A nanobody against the Thermincola antibiotic biosynthesis monooxygenase, replacement by replacement

The target is an antibiotic biosynthesis monooxygenase from Thermincola; the sequence shown may be one domain of it.

Target sequence: MIISIGRLVFKPGMEAKGLETVFENSALGAEQKGCLEATVLQNLDNPAEVLLISKWQDQVSYSNAITNLKRDPKARRLFLKVLPQLEKQPTYASYKILPT
Starting nanobody, numbered sequentially from its first residue: EVQLVESGGGLVQAGGSLGLSCSASGLTISERFNGWYRQAPGKQREFVARIIGEDILDYADTVKGRFTISRDNAKNTVYLQMNSLKPEDTAVYYCSSFEMLSPSYWGQGTLVTVSS

Here is the predicted structure of the unmutated complex.
């Protein structure tokens, strides 16, 4: 299973508008085949910071979803909409869940 | 191997001008978003300018009207023209390249010192 984490930091005063855009983005990710879970987290100590966390069945479903979203005009438009609302460059990372 | 290499930093007097360049290799800047950030000693890295989409330019309020970001896709190079420089513009300047759902890349930085 794969966890994807996107980190966004909004400009002061843009948090509410930014979250609205982020929820629409998260919904598009949740529609992709093999998405098991999609969650938006807000940092308790810094409300301008949010994490977009998604859980994926396997590497193949995750890779296909990334390809589909990068080609999707709606996903692209939402990303372009959120960028001016950000204080910092967005970062993305993905993780394999290790067995314990 | 992705590399971003900044150049053009140096010492300049207040009111002066300086042009920075960022040469990219291992990626194509026209397919990504590009930006400049800066970090003064003891401070957090802060946004300066970015290119969003084909014609959308975004600037920090502190540099609007003084700084201009541009790019040359044929040379795979991003530029920052800095005019009317102030001592508070003194920082290490970093170029960046990013895209949705993809790793972000940073240069090693170039020092700009603005003397009063």
């Amino acid at each position: 299973m794969i966890i994807s984490i996107g980190r966004l930091v909004f400009k002061p005063g843009m948090e509410a508008k930014g979250l609205e855009t982020v929820f629409e983005n998260s919904a598009l990710g949740a529609e992709q085949k093999g998405c098991l879970e999609a969650t938006v987290l807000q940092n308790l100590d810094n409300p301008a910071e949010v994490l977009l966390i998604s859980k994926w069945q396997d590497q193949v479903s995750y890779s296909n979803a990334i390809t589909n979203l990068k080609r999707d005009p709606k996903a692209r438009r939402l990303f372009l909409k959120v960028l001016p609302q950000l204080e910092k460059q967005p970062t993305y990372a993905s993780y394999k869940i290790l067995p314990t | 191997e992705v590399q971003l290499v900044e150049s053009g930093g140096g010492l300049v007097q207040a009111g002066g001008s300086l042009g920075l360049s960022c040469s990219a290799s291992g990626l194509t800047i026209s397919e990504r978003f590009n930006g400049w950030y800066r970090q003064a000693p003891g401070k957090q890295r802060e946004f300066v300018a970015r290119i969003i989409g084909e014609d959308i330019l975004d600037y920090a309020d502190t540099v609007k009207g003084r700084f201009t970001i541009s790019r040359d896709n044929a040379k795979n190079t991003v530029y920052l023209q800095m005019n009317s420089l102030k001592p508070e513009d003194t920082a290490v300047y970093y170029c960046s390249s990013f895209e949705m759902l993809s790793p972000s890349y940073w240069g090693q930085g170039t020092l700009v010192t603005v003397s009063s």

No laboratory measurement of binding enters this account: every structure, contact and effect described here is computed.

1. The first round makes L101Q + S102I, two neighbouring replacements in CDR3. In the starting design, the first reference, binder Leu101 packs against target Ile66, Leu69 and Tyr92, while binder Ser102 hydrogen-bonds to target Lys70. Affinity of the binder for the target following L101Q + S102I, with the starting design as reference, is predicted to decrease sharply. The reference stays. The variant's modelled pose is too uncertain for its new contacts to be read. One plausible reason is that polar Gln suits the largely greasy pocket around Leu101 poorly, but Ile102 may share the blame.

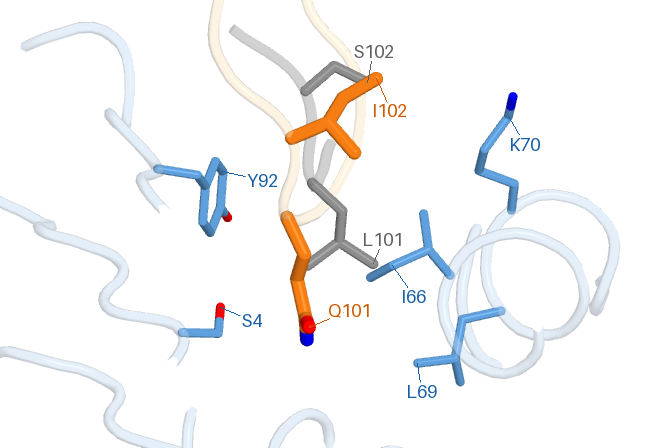
Close-up of L101Q + S102I near target Ile66, Leu69, Lys70 and Tyr92, with the old side chains gray, the new ones orange and the target's residues blue. Throughout, dashed lines are the polar contacts of just the one model drawn; the text goes by what most predictions agree on, which may be fewer bonds.

2. Next comes R50Y + D58Y, both in CDR2. Binder Arg50 hydrogen-bonds to the backbone of target Leu83 and Leu86, although it sits near the like-charged Lys11. Binder Asp58 forms a salt bridge with that same lysine. Basically, R50Y + D58Y pushes predicted binding nowhere, and the reference stays. Tyr50 now packs on target Leu83 and Tyr58 on Leu80 and Pro84, while binder Ile52 moves from Leu83 and Pro84 to Leu80. The added aromatic packing perhaps offsets the lost polar contacts.

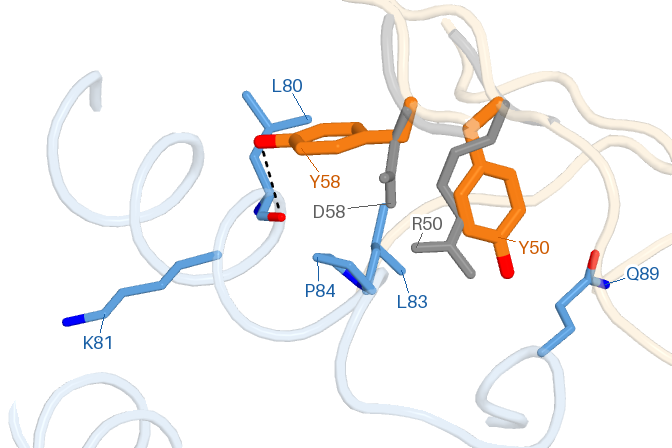
Close-up of R50Y + D58Y near target Leu80, Leu83, Pro84 and Gln89, with the old binder laid onto the new pose.

3. This round makes S102G + Y105D at the end of CDR3. Binder Ser102 hydrogen-bonds to target Lys70, and binder Tyr105 only grazes target Gln89. Introducing S102G + Y105D into the binder is predicted to increase its affinity for the target, so the double variant becomes the reference. Gly102 now lightly touches target Tyr92, Asp105 still grazes Gln89, and binder Arg50 additionally packs on Leu83. These modest changes do not clearly explain the gain, especially as a hydrogen bond is lost.

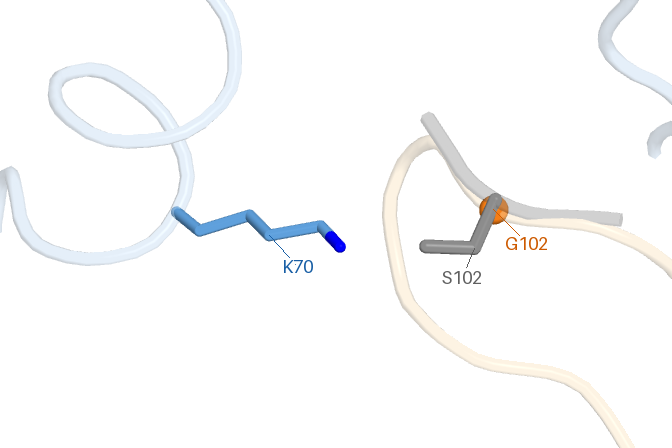
Close-up of S102G near target Lys70.

4. E99D + G102F stays in CDR3. Binder Glu99 forms a salt bridge with target Lys70, and the newly placed Gly102 lightly touches target Tyr92. The E99D + G102F variant's engagement with the target likely fades, and by a wide margin, so the reference stays. No trustworthy pose emerges from the model. Asp keeps the negative charge but is shorter, and Phe is far bulkier than Gly; either change could be responsible.

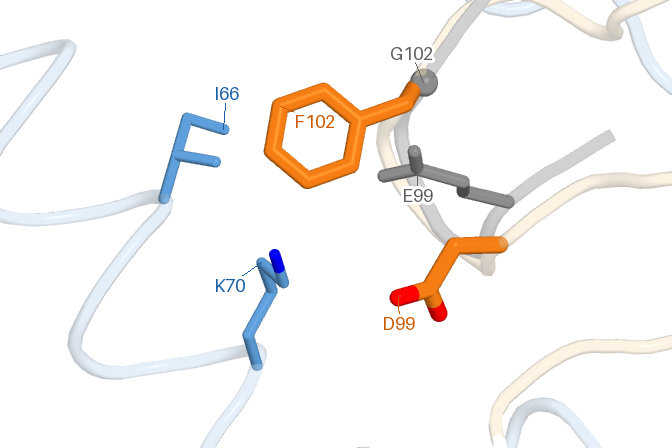
Close-up of E99D + G102F near target Ile66 and Lys70.

5. R50G + D105Q pairs a CDR2 position with one in CDR3. Binder Arg50 hydrogen-bonds to the backbone of target Leu83 and Leu86 and packs on Leu83; binder Asp105 grazes Gln89. The R50G + D105Q mutation is predicted to compromise affinity for the target severely, and the reference stays. Gly50 merely brushes target Leu80, Gln105 has no steady contact, and the binder shifts on the surface. Binder Phe47 gains packing on Leu83 and Pro84, and Ile52 on Arg76, but binder Tyr37 loses its contacts with Lys88 and Gln89. Gly has no side chain to replace what Arg50 supplied, which probably contributes.

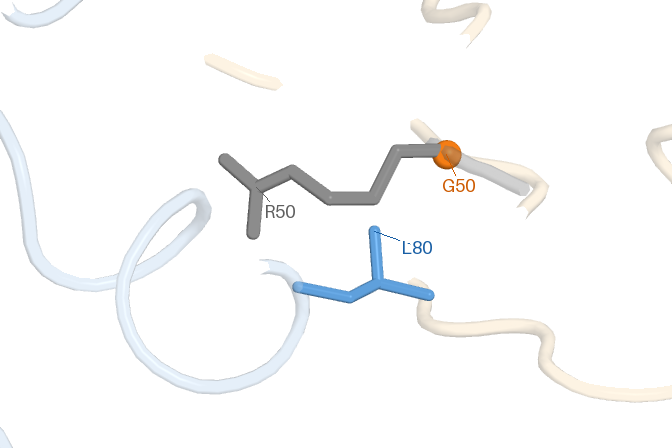
Close-up of R50G near target Leu80, with the old binder laid onto the new pose.

6. D58G + S97I also spans CDR2 and CDR3. Binder Asp58 forms a salt bridge with target Lys11 and packs on Pro84, whereas binder Ser97 barely reaches Gln89. Affinity of the binder for the target following D58G + S97I, with the current design as reference, is predicted to decrease greatly. The reference stays. The model offers no dependable pose. Gly cannot pair with the charge on Lys11, a likely part of the problem, though the bulkier Ile97 cannot be ruled out.

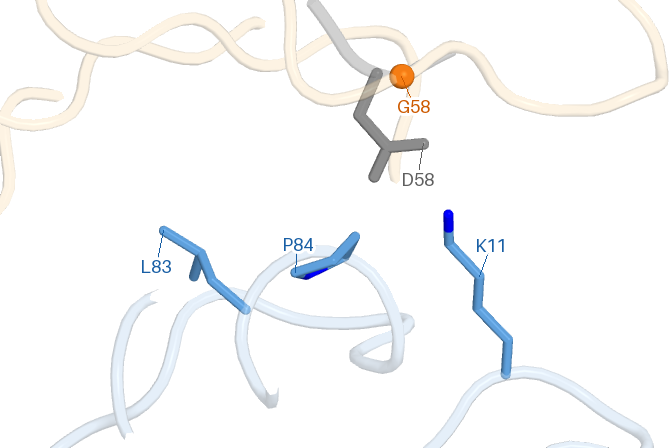
Close-up of D58G near target Lys11, Leu83 and Pro84, with the variant laid onto the earlier design's pose.

7. Y59T + F98I joins a CDR2 residue without steady target contact to a central CDR3 one. Binder Phe98 packs on target Phe79, Leu83, Gln89 and Pro90. Basically, Y59T + F98I pushes predicted binding downward, and the reference stays. Thr59 still makes no steady contact. Ile98 keeps Phe79, Gln89 and Pro90 but loses Leu83, while binder Ser104 gains packing on Gln89. The smaller, non-aromatic Ile probably fills this site less well.

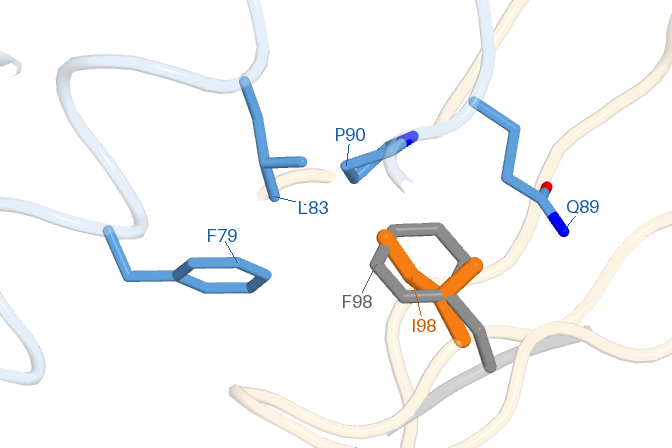
Close-up of F98I near target Phe79, Leu83, Gln89 and Pro90.

8. S96H + F98V returns to the same part of CDR3. Binder Ser96 hydrogen-bonds to target Gln89, beside the contacts Phe98 makes with Phe79, Leu83, Gln89 and Pro90. Introducing S96H + F98V into the binder is predicted to decrease its affinity for the target by a large margin, leaving the reference in place. The modelled pose is unreliable, so no new contacts can be described. Val is much smaller than Phe and has no ring, which may leave the site underfilled; His96 may also contribute.

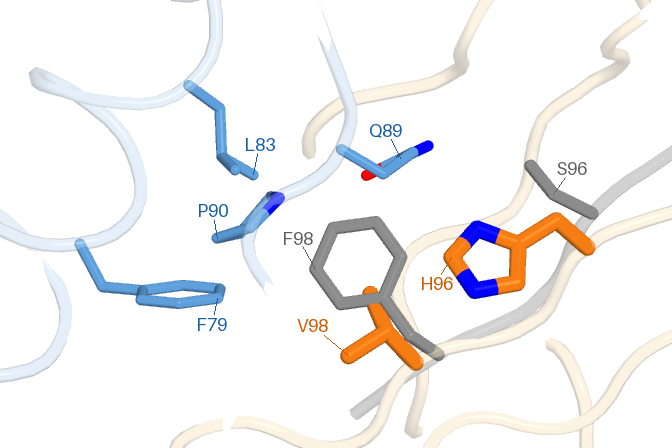
Close-up of S96H + F98V near target Phe79, Leu83, Gln89 and Pro90.

9. G53T + M100F changes CDR2 and CDR3 together. Binder Gly53 has no steady target contact, while binder Met100 packs on target Lys70, Ala75, Arg76 and Phe79. The G53T + M100F variant's engagement with the target likely intensifies, and the pair is carried forward as the new reference. Thr53 now packs on target Leu80, and Phe100 keeps all four of Met100's partners. The extra contact from Thr may help, but the two effects are not separated.

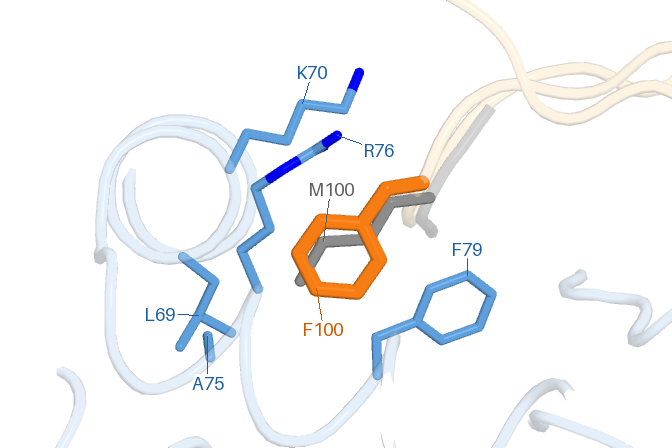
Close-up of M100F near target Leu69, Lys70, Ala75, Arg76 and Phe79.

10. R50L + F98Y revisits two positions. Binder Arg50 still hydrogen-bonds to the backbone of target Leu83 and Leu86, and binder Phe98 still packs on Phe79, Leu83, Gln89 and Pro90. The R50L + F98Y mutation is predicted to compromise affinity for the target badly, and the reference stays. Again the pose cannot be trusted. Leu cannot form Arg's hydrogen bonds, a possible cause, but Tyr98, which adds a polar group to Phe's ring, may also matter.

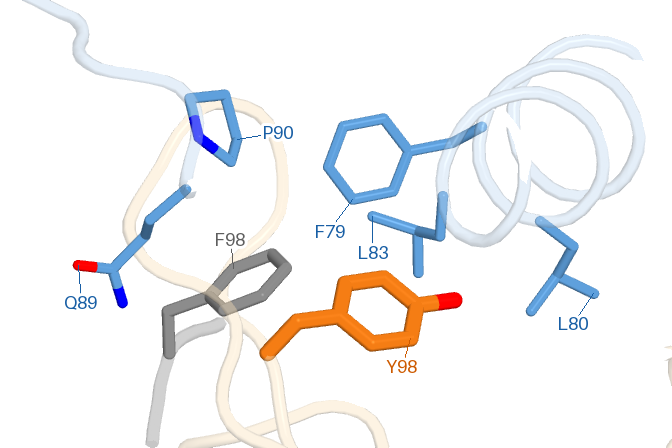
Close-up of F98Y near target Phe79, Leu80, Leu83, Gln89 and Pro90.

11. I56K + F100Y again combines CDR2 with CDR3. Binder Ile56 has no steady target contact; binder Phe100 packs on target Lys70, Ala75, Arg76 and Phe79. Affinity of the binder for the target following I56K + F100Y, with the current design as reference, is predicted to increase. Both replacements enter the new reference. Lys56 lightly touches target Pro84. Tyr100 gains a hydrogen bond to Asn25 and still packs on Lys70 and Phe79, though no longer on Ala75 or Arg76. Tyr's ability to combine ring packing with a hydrogen bond plausibly helps.

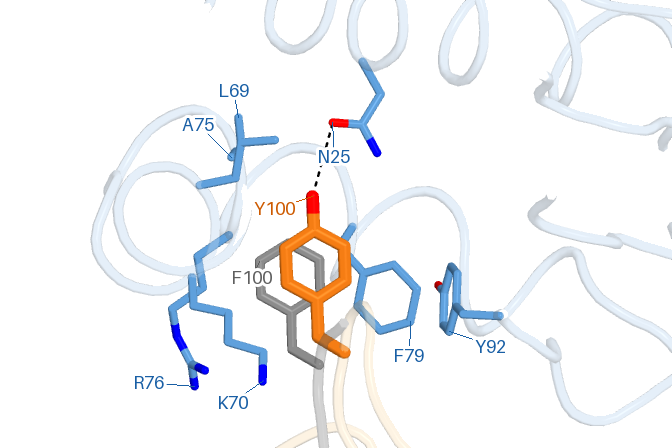
Close-up of F100Y near target Asn25, Lys70, Ala75, Arg76 and Phe79.

12. F33L + S104F alters CDR1 and CDR3. Binder Phe33 packs on target Phe79, Leu80 and Leu83, and binder Ser104 hydrogen-bonds to Gln89. Basically, F33L + S104F pushes predicted binding far downward, so the reference stays. The model finds no convincing pose. Leu lacks Phe's ring, and Phe lacks Ser's hydroxyl; either loss could matter.

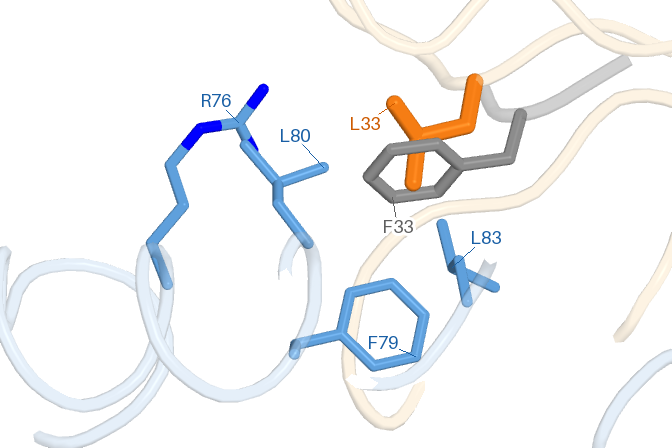
Close-up of F33L near target Arg76, Phe79, Leu80 and Leu83.

13. R50K + S96G touches two polar positions. Binder Arg50 hydrogen-bonds to the backbone of target Leu83 and Leu86, and binder Ser96 to Gln89. Introducing R50K + S96G into the binder is predicted to leave its affinity for the target unchanged, and the reference stays. Lys50 retains both hydrogen bonds and the packing on Leu83, while Gly96 only skims Gln89. Binder Tyr37 loses its hydrogen bond to the backbone of Gln89, but the backbones of binder Ser97 and Asp105 now bond to that residue, and Ser104 bonds to the backbone of Pro90. These new bonds may compensate.

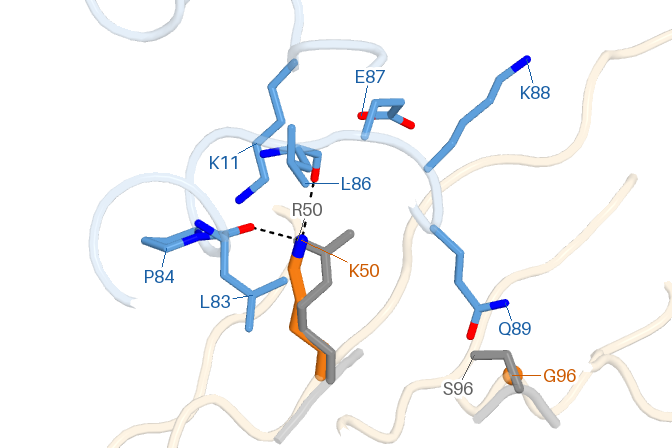
Close-up of R50K + S96G near target Lys11, Leu83, Leu86 and Gln89.

14. F33M + T53V pairs CDR1 with CDR2. Binder Phe33 packs on target Phe79, Leu80 and Leu83; binder Thr53 packs on Leu80. The F33M + T53V variant's engagement with the target likely fades, with a large predicted loss, and the reference stays. Met33 keeps Phe79 and Leu83 but drops Leu80. Val53 holds its contact with Leu80, while binder Arg50 no longer packs on Leu83. Replacing an aromatic ring with flexible Met is a reasonable suspect, though Val53 is not cleared.

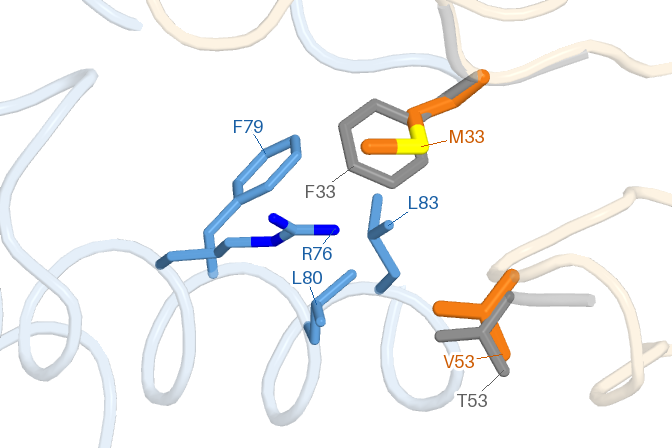
Close-up of F33M + T53V near target Arg76, Phe79, Leu80 and Leu83.

15. S97L + L101V returns to CDR3. Binder Ser97 grazes target Gln89, and binder Leu101 packs on Ile66, Leu69 and Tyr92. The S97L + L101V mutation is predicted to compromise affinity for the target heavily, and the reference stays. No pose is secure enough to interpret. Val is shorter than Leu and may fill the pocket less completely, but the larger side chain at 97 is an equally open explanation.

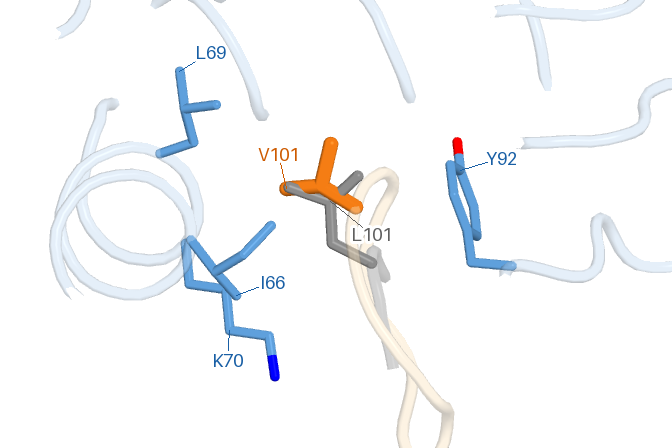
Close-up of L101V near target Ile66, Leu69, Lys70 and Tyr92.

16. I52T + D58Y works within CDR2. Binder Ile52 packs on target Leu83 and Pro84; binder Asp58 forms its salt bridge with Lys11 and also packs on Pro84. Affinity of the binder for the target following I52T + D58Y, with the current design as reference, is predicted to decrease steeply. The reference stays. Thr52 just touches Leu80, and Tyr58 keeps Pro84 but not the salt bridge. Binder Glu54 gains a salt bridge with Arg76 and Leu101 packs on Lys70, yet Phe47 loses Lys11 and Arg50 loses its hydrogen bond to the backbone of Leu83. Thr is smaller and more polar than Ile, so weaker packing is a likely factor.

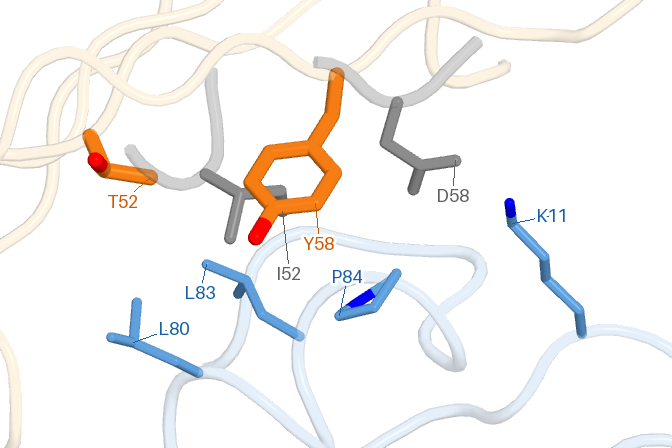
Close-up of I52T + D58Y near target Lys11, Leu80, Leu83 and Pro84.

17. R32H + Y100M combines CDR1 and CDR3. Binder Arg32 has no steady target contact, whereas binder Tyr100 hydrogen-bonds to target Asn25 and packs on Lys70 and Phe79. Basically, R32H + Y100M pushes predicted binding downward, and the reference stays. His32 remains without steady contact. Met100 packs on Lys70, Ala75 and Phe79 but loses the bond to Asn25, and binder Tyr37 no longer packs on Lys88. Met has neither Tyr's ring nor its hydroxyl, which probably accounts for some of the loss.

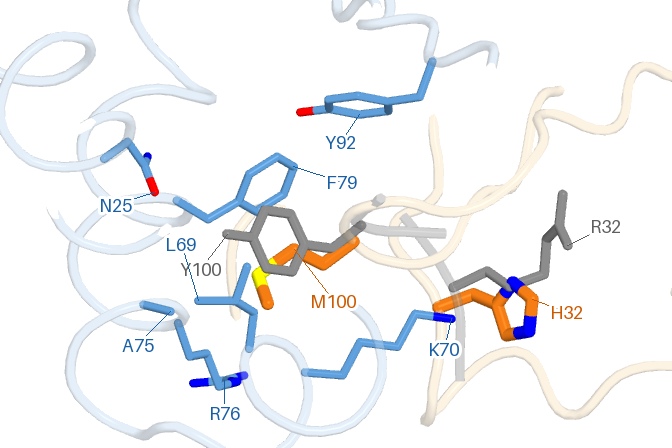
Close-up of R32H + Y100M near target Asn25, Lys70, Ala75 and Phe79.

18. D58S + F98L changes CDR2 and CDR3. Binder Asp58 still pairs with target Lys11 and packs on Pro84, and binder Phe98 now packs on Tyr92 as well as Phe79, Leu83, Gln89 and Pro90. Introducing D58S + F98L into the binder is predicted to decrease its affinity for the target markedly, so the reference stays. Ser58 only grazes Lys11 and Pro84; Leu98 retains just Phe79 and Pro90. Binder Ser104 gains contacts with Gln89 and Pro90, while Arg50 loses its hydrogen bond to the backbone of Leu86. Uncharged Ser cannot form the salt bridge, and that may weigh alongside the reduced packing at 98.

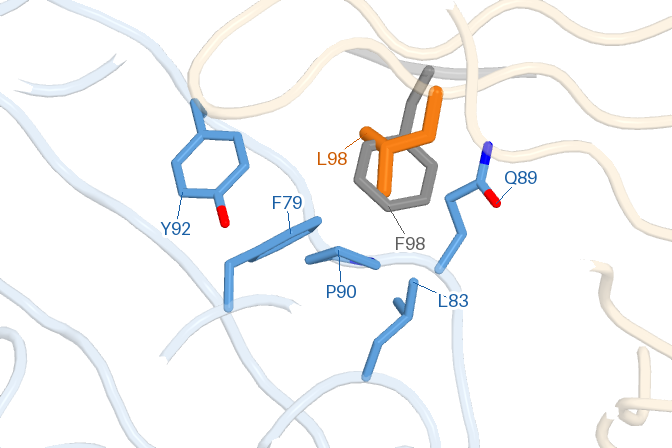
Close-up of F98L near target Phe79, Leu83, Gln89, Pro90 and Tyr92.

The overall best is the design carried forward from round 11. It differs from the start by G53T, I56K, M100Y, S102G and Y105D, and its predicted improvement over the start is large.

Final nanobody sequence: EVQLVESGGGLVQAGGSLGLSCSASGLTISERFNGWYRQAPGKQREFVARIITEDKLDYADTVKGRFTISRDNAKNTVYLQMNSLKPEDTAVYYCSSFEYLGPSDWGQGTLVTVSS

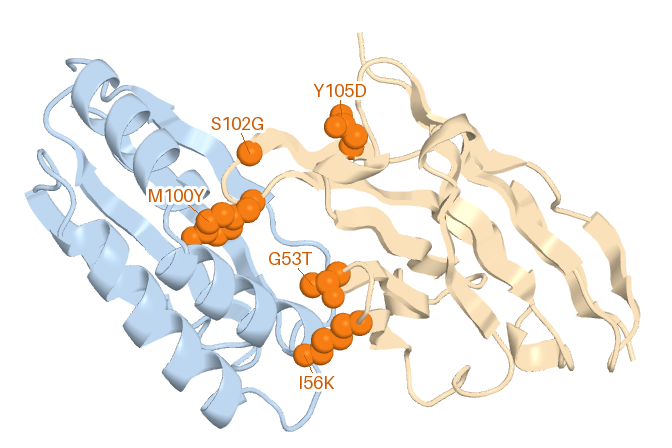
The whole final complex, with the target pale blue, the binder pale orange and the side chains that differ from the start shown as orange spheres.

What this target wants from a binder

The predictions favor a greasy, well-filled core flanked by polar contacts. Binder Phe33 and Phe98 face target Phe79 and Leu83, and every replacement tried at either position accompanies a predicted loss, so large aromatic side chains look best there. Leu101 suits the pocket formed by Ile66, Leu69 and Tyr92, where neither polar Gln nor shorter Val fares well. Ile52 appears to serve the Leu83 and Pro84 patch better than Thr. All these replacements came in pairs, so each lesson remains provisional.

At position 100, the predictions favor an aromatic residue, particularly Tyr, which packs on Lys70 and Phe79 and reaches Asn25. At position 50, they favor a side chain that can hydrogen-bond to the backbone of Leu83 and Leu86: Lys stands in for Arg, while Gly and Leu accompany large losses. Tyr50 was tolerated alongside D58Y in the starting design, so the rule is not absolute. Asp58 is worth keeping for Lys11, since Gly and Ser coincide with large losses; Tyr58 gave mixed results depending on its partner and the reference.

Near Lys70, Glu99 is the safer choice. Position 102 favors small Gly, while Ile and Phe there accompany steep losses. Ser96 can become Gly without predicted cost, at least beside R50K, but His is a risk. Ser97 and Ser104 are best left small, as bulky greasy replacements at both appear only in variants with large predicted losses. Thr53 and Lys56 belong to the best design, though their separate contributions remain unresolved.